# Reading a Nanobody Interface, One Mutation at a Time

Target, an endonuclease from Candidatus Marinimicrobia: MRDFQFMFTVYIIQSEEGYVYVGQTNDMDRRLREHNSGHSCWTKRGNNWVLLYQENYETRVGAVRRERYFKTGIGRKWIYEVVLKYGS

Binder, the starting nanobody: QVQLVESGGGLVQAGGSLRLSCAASRSISSLLAIGWYRQAPGKQRELVADIFKRGGTNYADSVKGRFTIARDNAKNTAYLQMNSLKPEDTAVYYCNAVQRGRVATMLWGQGTQVTVSS

Predicted structure:
Amino acid sequence: MRDFQFMFTVYIIQSEEGYVYVGQTNDMDRRLREHNSGHSCWTKRGNNWVLLYQENYETRVGAVRRERYFKTGIGRKWIYEVVLKYGS
Amino acid sequence: QVQLVESGGGLVQAGGSLRLSCAASRSISSLLAIGWYRQAPGKQRELVADIFKRGGTNYADSVKGRFTIARDNAKNTAYLQMNSLKPEDTAVYYCNAVQRGRVATMLWGQGTQVTVSS
């Protein structure tokens, strides 16, 4: 079960309305369900959130740094160019 | 799954140049992005340069004007031209790519050592 070595996921989701959210979690399935059930403040205005991209990290420090990168100007450009333009 | 193999690393004097290569096992034109990160001992891995499927690029501020990323779709290879090298550029350089899928994911090469001596 080599795929279970990572404990932290940095992820990018998009709603059917086109809203985009970057987050990190140690349980992606639970977190996506929370977003889609309206139990998250930042994403409650969007519907039918779909996971578009994920990266896994062994440490919280690594995941936090990557999440912060995605919220910079360069990181937002990366999200647009890599994740959003191609959709799937 | 796409495999990435780096080459071109080595020992070089400050002010010198190296060209890193990243060969992909599949067509690089299908990758959403390909790029280079580096990690020096005791430091976290940091972005060096990205090139996107549509040709746009990003560079870390510390390498702008000195490093150039390019890709050659016919050879399935991405390149990082590193000029005016400094001792602080010493690191393991990793090629990476973003593979298309239901959920896009990032793939990494095994790394190549670059050592810049003063």
């Amino acid at each position: 079960m080599r795929d279970f070595q990572f404990m932290f996921t940095v992820y990018i989701i998009q709603s059917e309305e086109g809203y985009v959210y970057v987050g990190q979690t140690n349980d992606m399935d639970r977190r996506l369900r929370e977003h889609n059930s309206g139990h998250s403040c930042w994403t409650k205005r969007g519907n039918n959130w779909v996971l578009l991209y994920q990266e896994n990290y062994e440490t919280r420090v690594g995941a936090v740094r990557r999440e912060r990168y995605f919220k910079t100007g360069i990181g937002r450009k990366w999200i647009y160019e890599v994740v959003l333009k191609y959709g799937s | 799954q796409v495999q990435l193999v780096e080459s071109g690393g080595g020992l070089v004097q400050a002010g010198g140049s190296l060209r890193l290569s990243c060969a992909a096992s599949r067509s690089i034109s299908s990758l959403l992005a390909i790029g280079w990160y580096r990690q020096a001992p005791g430091k976290q891995r940091e972005l060096v340069a990205d090139i996107f499927k549509r040709g746009g690029t990003n560079y870390a501020d510390s390498v702008k004007g000195r490093f150039t990323i390019a890709r050659d779709n016919a050879k399935n290879t991405a390149y990082l031209q590193m000029n005016s090298l400094k001792p602080e550029d010493t690191a393991v350089y990793y090629c990476n790519a973003v593979q298309r899928g239901r959920v896009a994911t990032m793939l990494w090469g095994q790394g190549t050592q670059v050592t810049v001596s003063s």

Structures and outcomes here are all computed: a score on a modelled interface, not a laboratory assay, decides how each design ranks. Whether any of them really binds is unknown.

Residues are numbered sequentially along each chain. The modelled site on the target joins a strand, Leu51 to Glu55, to a helix carrying Ile74, Lys77, Trp78, Glu81 and Val82, with Tyr86 in the tail beyond. It is largely greasy and aromatic, but edged with positive charge from Arg65, Arg66, Lys77 and Lys85. In the starting nanobody, CDR3 lies along the strand, and its Ala104 pairs backbone to backbone with the target's Leu52 and Gln54. CDR2 covers the helix, and Leu32 of CDR1 reaches Val82 and Tyr86.

Each design below is made from the best one so far, called the parent.

## 1. Positions 52 and 54

What happens if CDR2 takes phenylalanine 52 to leucine and arginine 54 to glycine? Phe52 packs against the target's Lys77, Trp78, Glu81 and Val82. Arg54 hydrogen-bonds to Tyr86 but sits near Lys85, a like charge.

By the score the design is level with the parent, which stays. Leu52 keeps only Glu81 and Val82, and Gly54 just grazes Tyr86. Losing an aromatic contact may be offset by removing the charge clash.

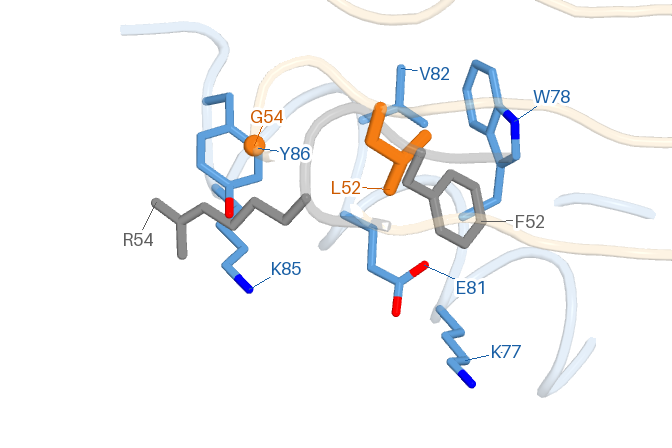
Phenylalanine 52 to leucine and arginine 54 to glycine, with the old side chains gray, the new ones orange and the target's Lys77, Trp78, Glu81, Val82, Lys85 and Tyr86 blue. Throughout, dashed lines are the polar contacts of just the one model drawn; the description keeps to bonds found in a majority of the models.

## 2. Positions 32 and 50

Can the binder accept leucine 32 to valine in CDR1 together with aspartate 50 to tyrosine in CDR2? Leu32 packs on the target's Val82 and Tyr86, while Asp50 lightly meets Tyr69 and Trp78.

The design is predicted to bind worse, and the parent stays. The model no longer settles on a placement, so there are no new contacts to read. Tyrosine replaces a small acid with a bulky neutral ring, which may not fit, but the shorter valine could equally be at fault.

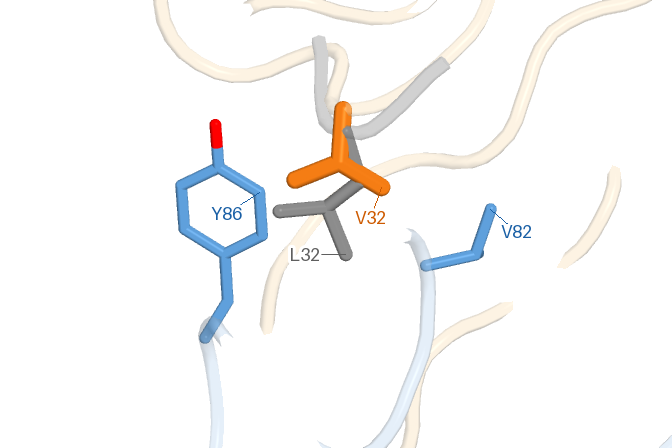
Leucine 32 to valine, beside the target's Val82 and Tyr86.

## 3. Positions 33 and 98

How do alanine 33 to glycine and valine 98 to phenylalanine fare together? Ala33, in CDR1, packs on the target's Val82. Val98, in CDR3, touches Tyr53, Trp78 and Val82.

The modelled interface deteriorates badly, so the parent is kept. No reliable docking remains. Phenylalanine is much larger than valine and may overfill a snug spot, though glycine's missing side chain is also a loss.

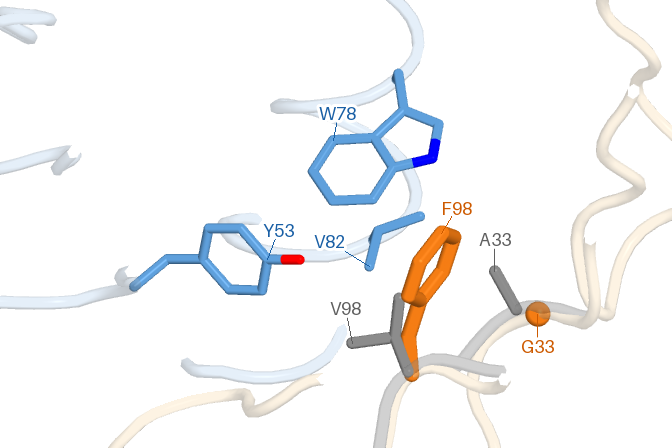
Valine 98 to phenylalanine and alanine 33 to glycine, near the target's Tyr53, Trp78 and Val82.

## 4. Positions 58 and 106

What do asparagine 58 to glutamine and methionine 106 to glutamate do? Asn58, in CDR2, packs on the target's Ile74 and Lys77 and hydrogen-bonds to Lys77. Met106, in CDR3, packs on Trp78.

This pair is expected to hurt severely; the parent remains. The model finds no trustworthy pose. Glutamate puts a charge where a greasy side chain met an aromatic ring, a plausible cost, but the longer glutamine is not cleared.

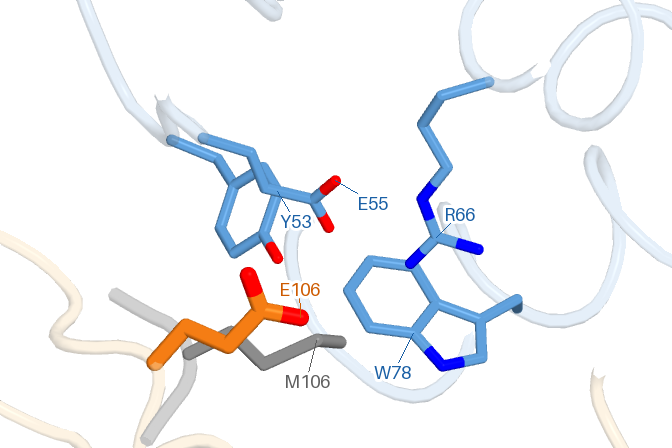
Methionine 106 to glutamate, laid onto the earlier design's pose, with the target's Tyr53, Glu55, Arg66 and Trp78.

## 5. Position 103

Is valine 103 to proline a good exchange in CDR3? Val103 packs on the target's Leu51 and Tyr53.

It is: the design is predicted to bind better and becomes the parent. Pro103 now packs along Leu51, Leu52, Tyr53 and Gln54. Elsewhere, the binder's Leu47 reaches Tyr69 and its Asp50 hydrogen-bonds to Trp78. Proline's compact, nonpolar ring probably suits this strand, and here the mutation stands alone.

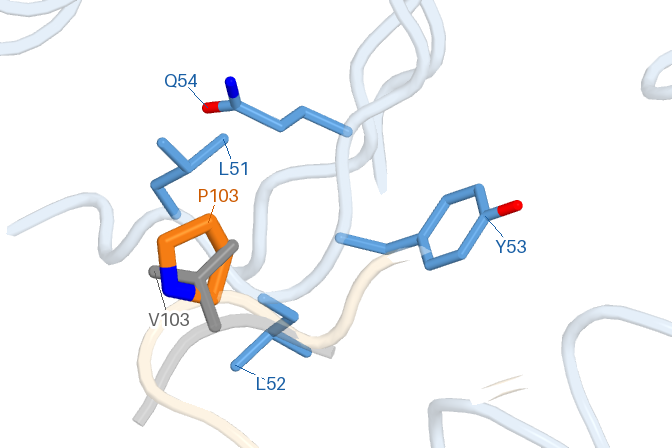
Valine 103 to proline, against the target's Leu51, Leu52, Tyr53 and Gln54.

## 6. Positions 59 and 103

Could the new parent take tyrosine 59 to phenylalanine and proline 103 to alanine? Tyr59, in CDR2, only brushes the target's Ile74, whereas Pro103 covers Leu51 through Gln54.

By the score this design is far inferior, and the parent holds its place. The binding pose is lost. Alanine offers less nonpolar surface to the strand, which may matter more than a hydroxyl removed at the rim, but the pair leaves that unproven.

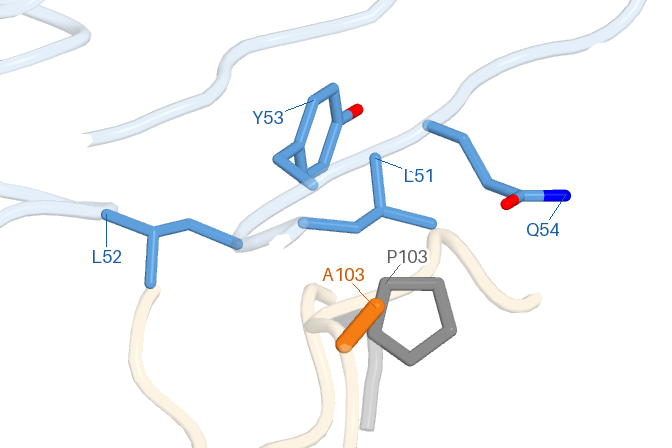
Proline 103 to alanine, beside the target's Leu51, Leu52, Tyr53 and Gln54.

## 7. Positions 57 and 59

What follows from threonine 57 to valine and tyrosine 59 to tryptophan, both in CDR2? Thr57 hydrogen-bonds to the target's Lys77 through its own backbone; Tyr59 makes slight contact with Ile74.

The design is expected to be a weaker binder, and the parent is unchanged. Val57 merely skims Lys77, and Trp59 finds no lasting partner. Contacts from Leu47 to Tyr69, Phe52 to Lys77 and Asn58 to Ile74 also go. The bulky tryptophan may push CDR2 out of place.

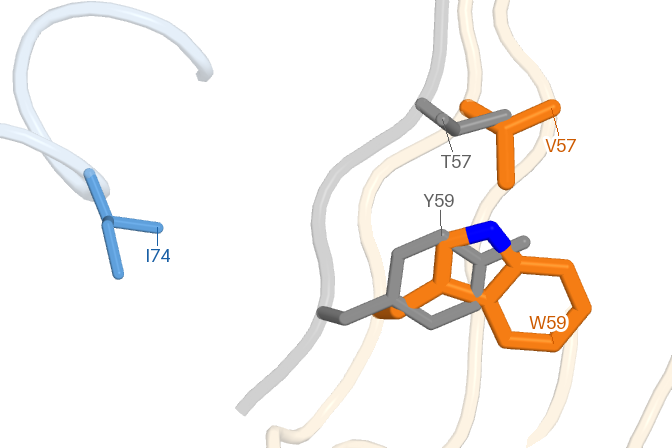
Threonine 57 to valine and tyrosine 59 to tryptophan, near the target's Ile74.

## 8. Position 52

And phenylalanine 52 to leucine by itself, in the parent carrying Pro103? Phe52 packs on the target's Lys77, Trp78, Glu81 and Val82.

Here the mutation is predicted to make binding worse, so phenylalanine stays. Leu52 touches only Glu81 and Val82, and lightly. Hydrogen bonds from Tyr37 to Arg66 and Asp50 to Trp78 vanish too. Leucine lacks the aromatic face that meets Trp78, a likely cost that design 1 may have masked.

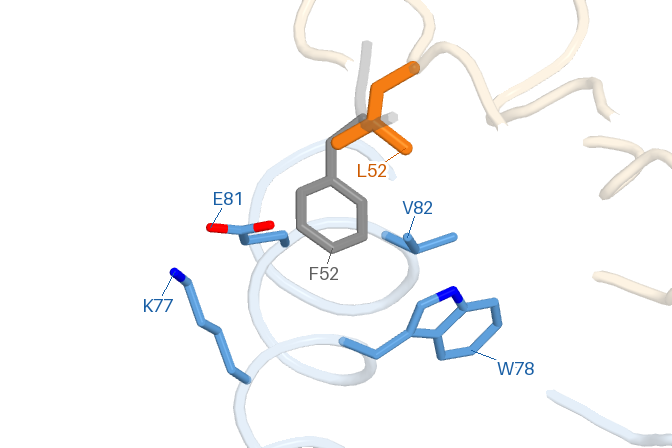
Phenylalanine 52 to leucine, with the target's Lys77, Trp78, Glu81 and Val82.

## 9. Positions 52 and 103

If an aromatic ring is kept, does phenylalanine 52 to tyrosine work alongside proline 103 to glycine? Phe52 covers the helix around the target's Trp78, and Pro103 covers the strand from Leu51 to Gln54.

The modelled interface collapses in the ranking, and the parent survives. No dependable pose is left. Glycine has no side chain to lay on the strand, and tyrosine brings a polar hydroxyl to a greasy area; either could contribute.

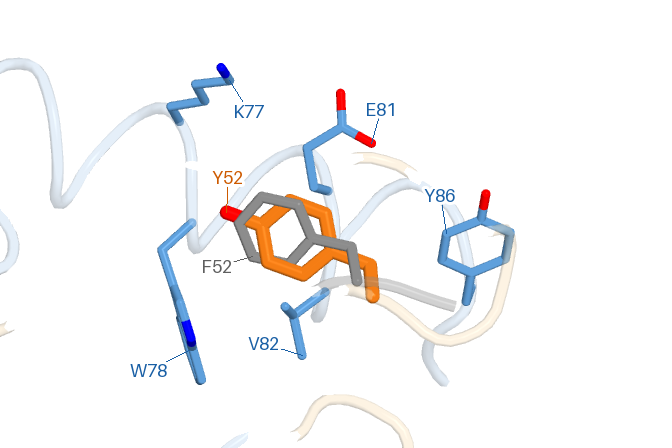
Phenylalanine 52 to tyrosine, near the target's Lys77, Trp78, Glu81, Val82 and Tyr86.

## 10. Positions 58 and 104

What about asparagine 58 to valine and alanine 104 to tryptophan? Asn58 hydrogen-bonds to Lys77 and to the backbone of Ile74 on the target. Ala104 pairs by backbone with Leu52 and Gln54.

Together they are expected to hurt greatly, and the parent stands. The docked arrangement is lost. Valine's side chain cannot hydrogen-bond as asparagine's does, and tryptophan may be too large beside the strand.

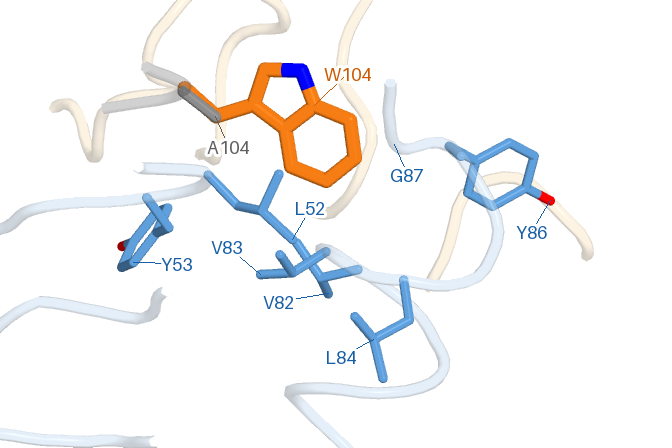
Alanine 104 to tryptophan, with the target's Leu52, Tyr53, Val82, Val83, Leu84, Tyr86 and Gly87.

## 11. Positions 100 and 104

Would arginine 100 to valine and alanine 104 to isoleucine do any better? Arg100, in CDR3, only grazes the target's Tyr86; Ala104 holds its backbone pairing with Leu52 and Gln54.

No, this design too is far inferior by the score, and the parent continues. Again the model gives no credible pose. Isoleucine's branched bulk next to the strand is one possible cause, and the loss of arginine's charge another.

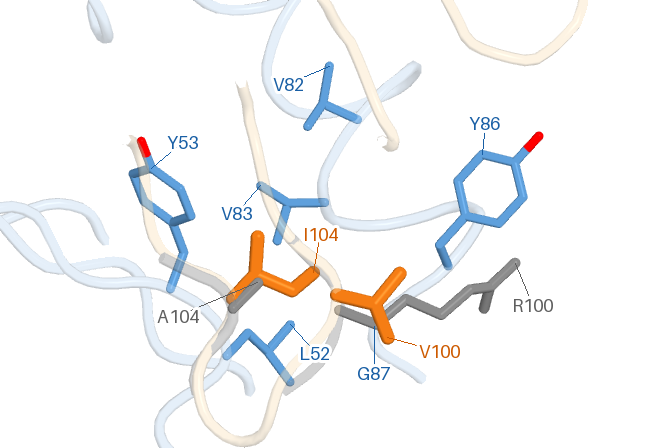
Alanine 104 to isoleucine and arginine 100 to valine, near the target's Leu52, Tyr53, Val82, Val83, Tyr86 and Gly87.

## 12. Positions 50 and 54

How does CDR2 respond to aspartate 50 to glutamate and arginine 54 to glycine? Asp50 packs on and hydrogen-bonds to the target's Trp78. Arg54 packs on Lys85 despite the like charge.

The design is expected to be a stronger binder and becomes the parent. Glu50 keeps the bond to Trp78, and Gly54 just brushes Tyr86. Leu32 now packs on Val82, and Arg100 hydrogen-bonds to Tyr86's backbone, though Tyr37, Leu47 and Phe52 each lose a contact. Relief of the repulsion at Lys85 probably helps, but the two mutations are not separated.

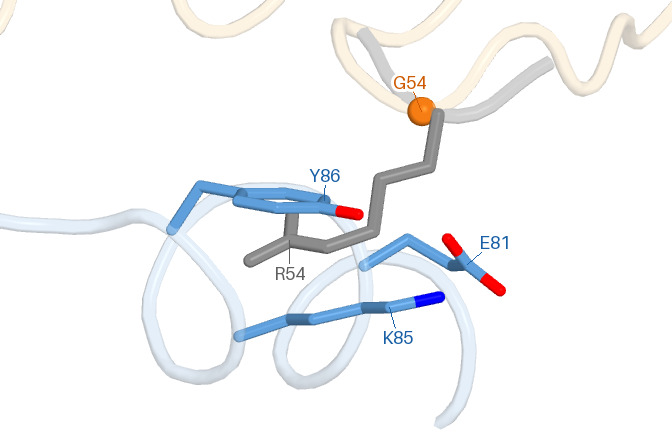
Arginine 54 to glycine, beside the target's Glu81, Lys85 and Tyr86.

## 13. Positions 98 and 104

Can CDR3 carry valine 98 to proline with alanine 104 to methionine? Val98 packs on the target's Tyr53, Trp78 and Val82, and Ala104 supplies the backbone pairing with Leu52 and Gln54.

The modelled interface improves, and this design is the new parent. Pro98 keeps Trp78 and Val82. Met104 preserves the backbone pairing while its side chain adds Tyr53 and Val82. Glu50 shifts its hydrogen bond from Trp78 to Tyr69. Methionine's long nonpolar chain likely suits this greasy patch, though proline may share the credit.

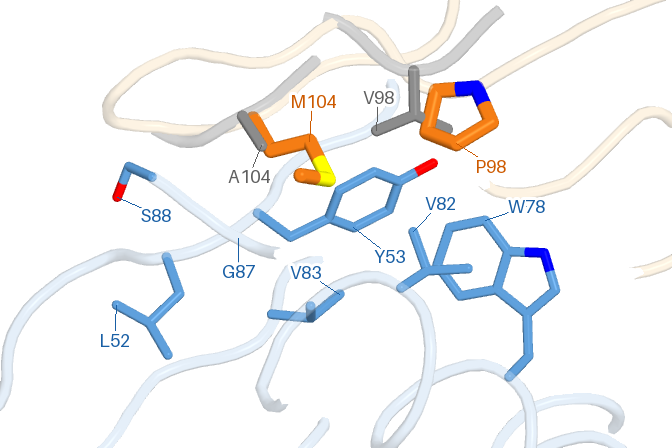
Alanine 104 to methionine and valine 98 to proline, with the target's Leu52, Tyr53, Trp78, Val82, Val83, Gly87 and Ser88.

## 14. Positions 58 and 104

Do aromatic rings serve here, with asparagine 58 to phenylalanine and methionine 104 to tyrosine? Asn58 packs on the target's Ile74, and Met104 on Tyr53 and Val82.

The design is predicted to bind far worse, leaving the parent in place. Yet Phe58 still packs on Ile74, and Tyr104 keeps the backbone pairing and Tyr53, losing only Val82. These contacts do not account for so large a drop.

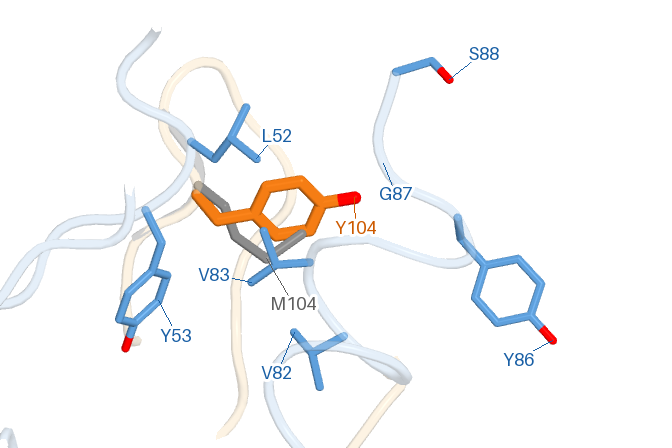
Methionine 104 to tyrosine, near the target's Leu52, Tyr53, Val82, Val83, Tyr86, Gly87 and Ser88.

## 15. Position 102

Does arginine 102 to glutamine matter? This CDR3 arginine has no steady contact with the target.

The score barely distinguishes the two designs, and the parent stays. Gln102 finds no lasting partner either, so giving up the positive charge appears to cost little.

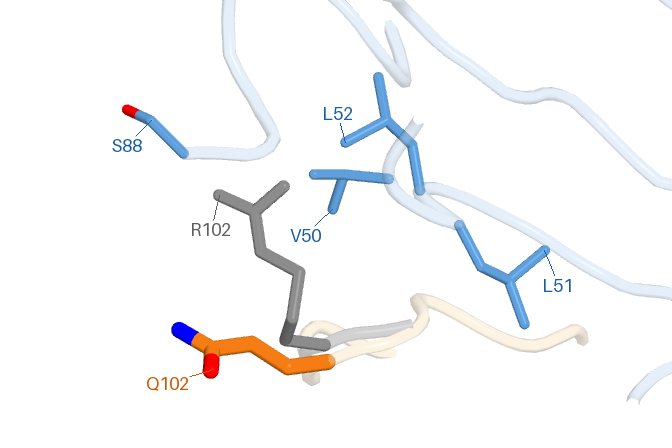
Arginine 102 to glutamine, with the target's Val50, Leu51, Leu52 and Ser88.

## 16. Position 102

What if the charge is kept, with arginine 102 to lysine? The starting point is the same side chain, without a steady target contact.

The result is again about even, and the parent is retained. Lys102 makes no stable contact, as expected of a position facing away from the main interactions.

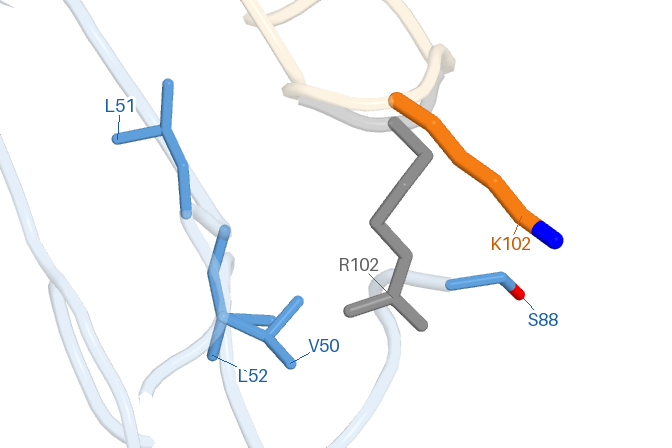
Arginine 102 to lysine, with the target's Val50, Leu51, Leu52 and Ser88.

## 17. Positions 50 and 102

Can glutamate 50 return to aspartate while arginine 102 goes to lysine? Glu50 packs on and hydrogen-bonds to the target's Tyr69; Arg102 has no settled contact.

The design comes out on a par with the parent, which remains. Asp50 only skims Tyr69 and Trp78, but Phe52 gains Glu81 and Val82, and Thr57's backbone bonds to Lys77. Those gains may balance the shorter acid's lost reach.

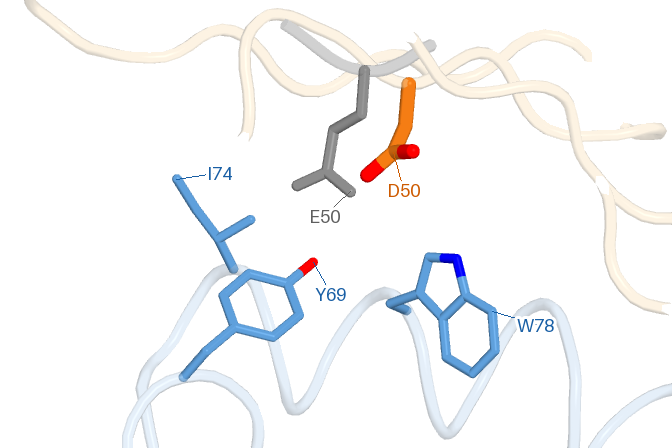
Glutamate 50 to aspartate, near the target's Tyr69, Ile74 and Trp78.

## 18. Positions 32 and 103

Will larger nonpolar side chains do, with leucine 32 to phenylalanine and proline 103 to methionine? Leu32 packs on the target's Val82 and Tyr86, and Pro103 on Leu51 through Gln54.

The pair is expected to hurt badly, so the parent is kept. Both new residues touch the same target residues as the old ones, but Met104 loses its backbone pairing with Leu52 and Gln54. The added bulk may shift CDR3 off the strand.

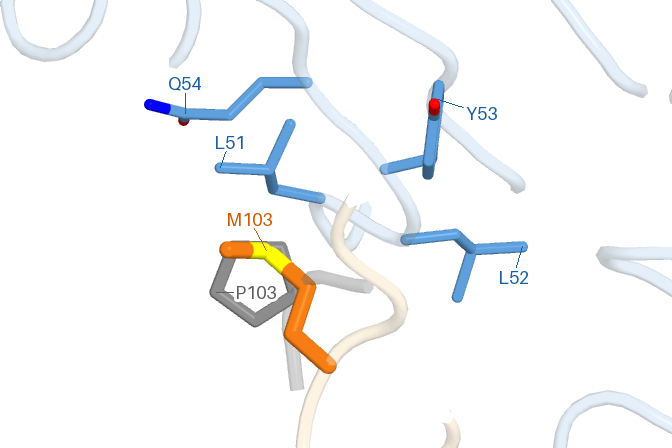
Proline 103 to methionine, against the target's Leu51, Leu52, Tyr53 and Gln54.

## 19. Positions 104 and 106

How much rests on the CDR3 methionines, if methionine 104 and methionine 106 both go to alanine? Met104 packs on the target's Tyr53 and Val82, and Met106 on Glu55 and Trp78.

A great deal, it seems: the design is far inferior by the score, and the parent stands. The model cannot place it with confidence. Alanine is much smaller, so lost nonpolar contact is the likely cause, shared in unknown proportion.

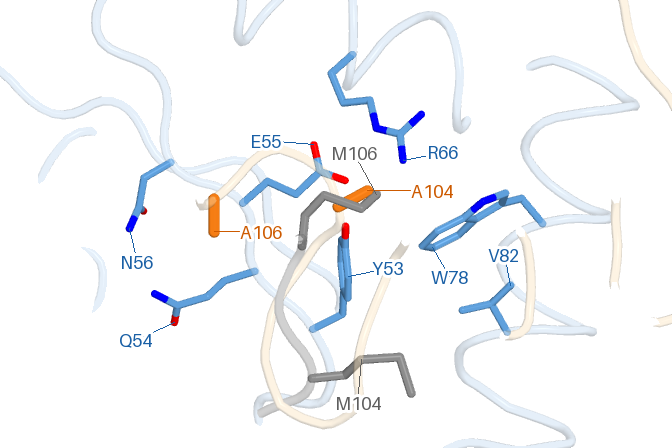
Methionine 104 to alanine and methionine 106 to alanine, laid onto the earlier design's pose, with the target's Tyr53, Gln54, Glu55, Asn56, Arg66, Trp78 and Val82.

## What this target wants from a binder

The best design overall is the one from design 13, predicted to bind far better than the start. It carries Glu50, Gly54, Pro98, Pro103 and Met104.

Final binder: QVQLVESGGGLVQAGGSLRLSCAASRSISSLLAIGWYRQAPGKQRELVAEIFKGGGTNYADSVKGRFTIARDNAKNTAYLQMNSLKPEDTAVYYCNAPQRGRPMTMLWGQGTQVTVSS

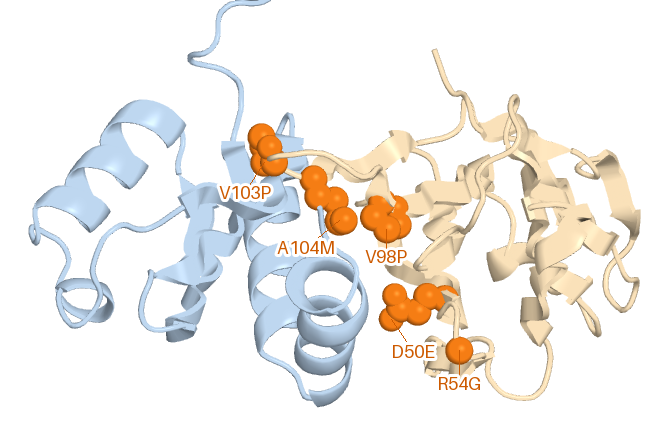
The whole final complex, with the target pale blue, the binder pale orange and the side chains that differ from the start shown as orange spheres.

The predictions favor a CDR3 that lies nonpolar along the target's strand. Position 103 wants proline: it beats valine on its own, while alanine, glycine and methionine all fall far behind, each in a pair. Position 104 favors methionine, with its backbone pairing to Leu52 and Gln54 intact; tryptophan, isoleucine, tyrosine and alanine fail there, also in pairs. Methionine suits 106, facing Trp78, where glutamate and alanine appear in losing pairs. Proline at 98 arrives in a winning pair, phenylalanine in a losing one.

Over the helix, position 52 favors phenylalanine, although leucine's cost depends on the background. Position 50 favors an acid, with aspartate and glutamate nearly interchangeable in the final setting. Asparagine looks safest at 58, and leucine at 32, since every replacement tried there sits in a losing pair. Glycine at 54 avoids a positive charge beside Lys85, but is never tested alone.

Position 102 seems free to vary. What to avoid, by these predictions, is extra bulk beside the strand, lost nonpolar cover over Trp78 and Tyr53, and positive charge near Lys85.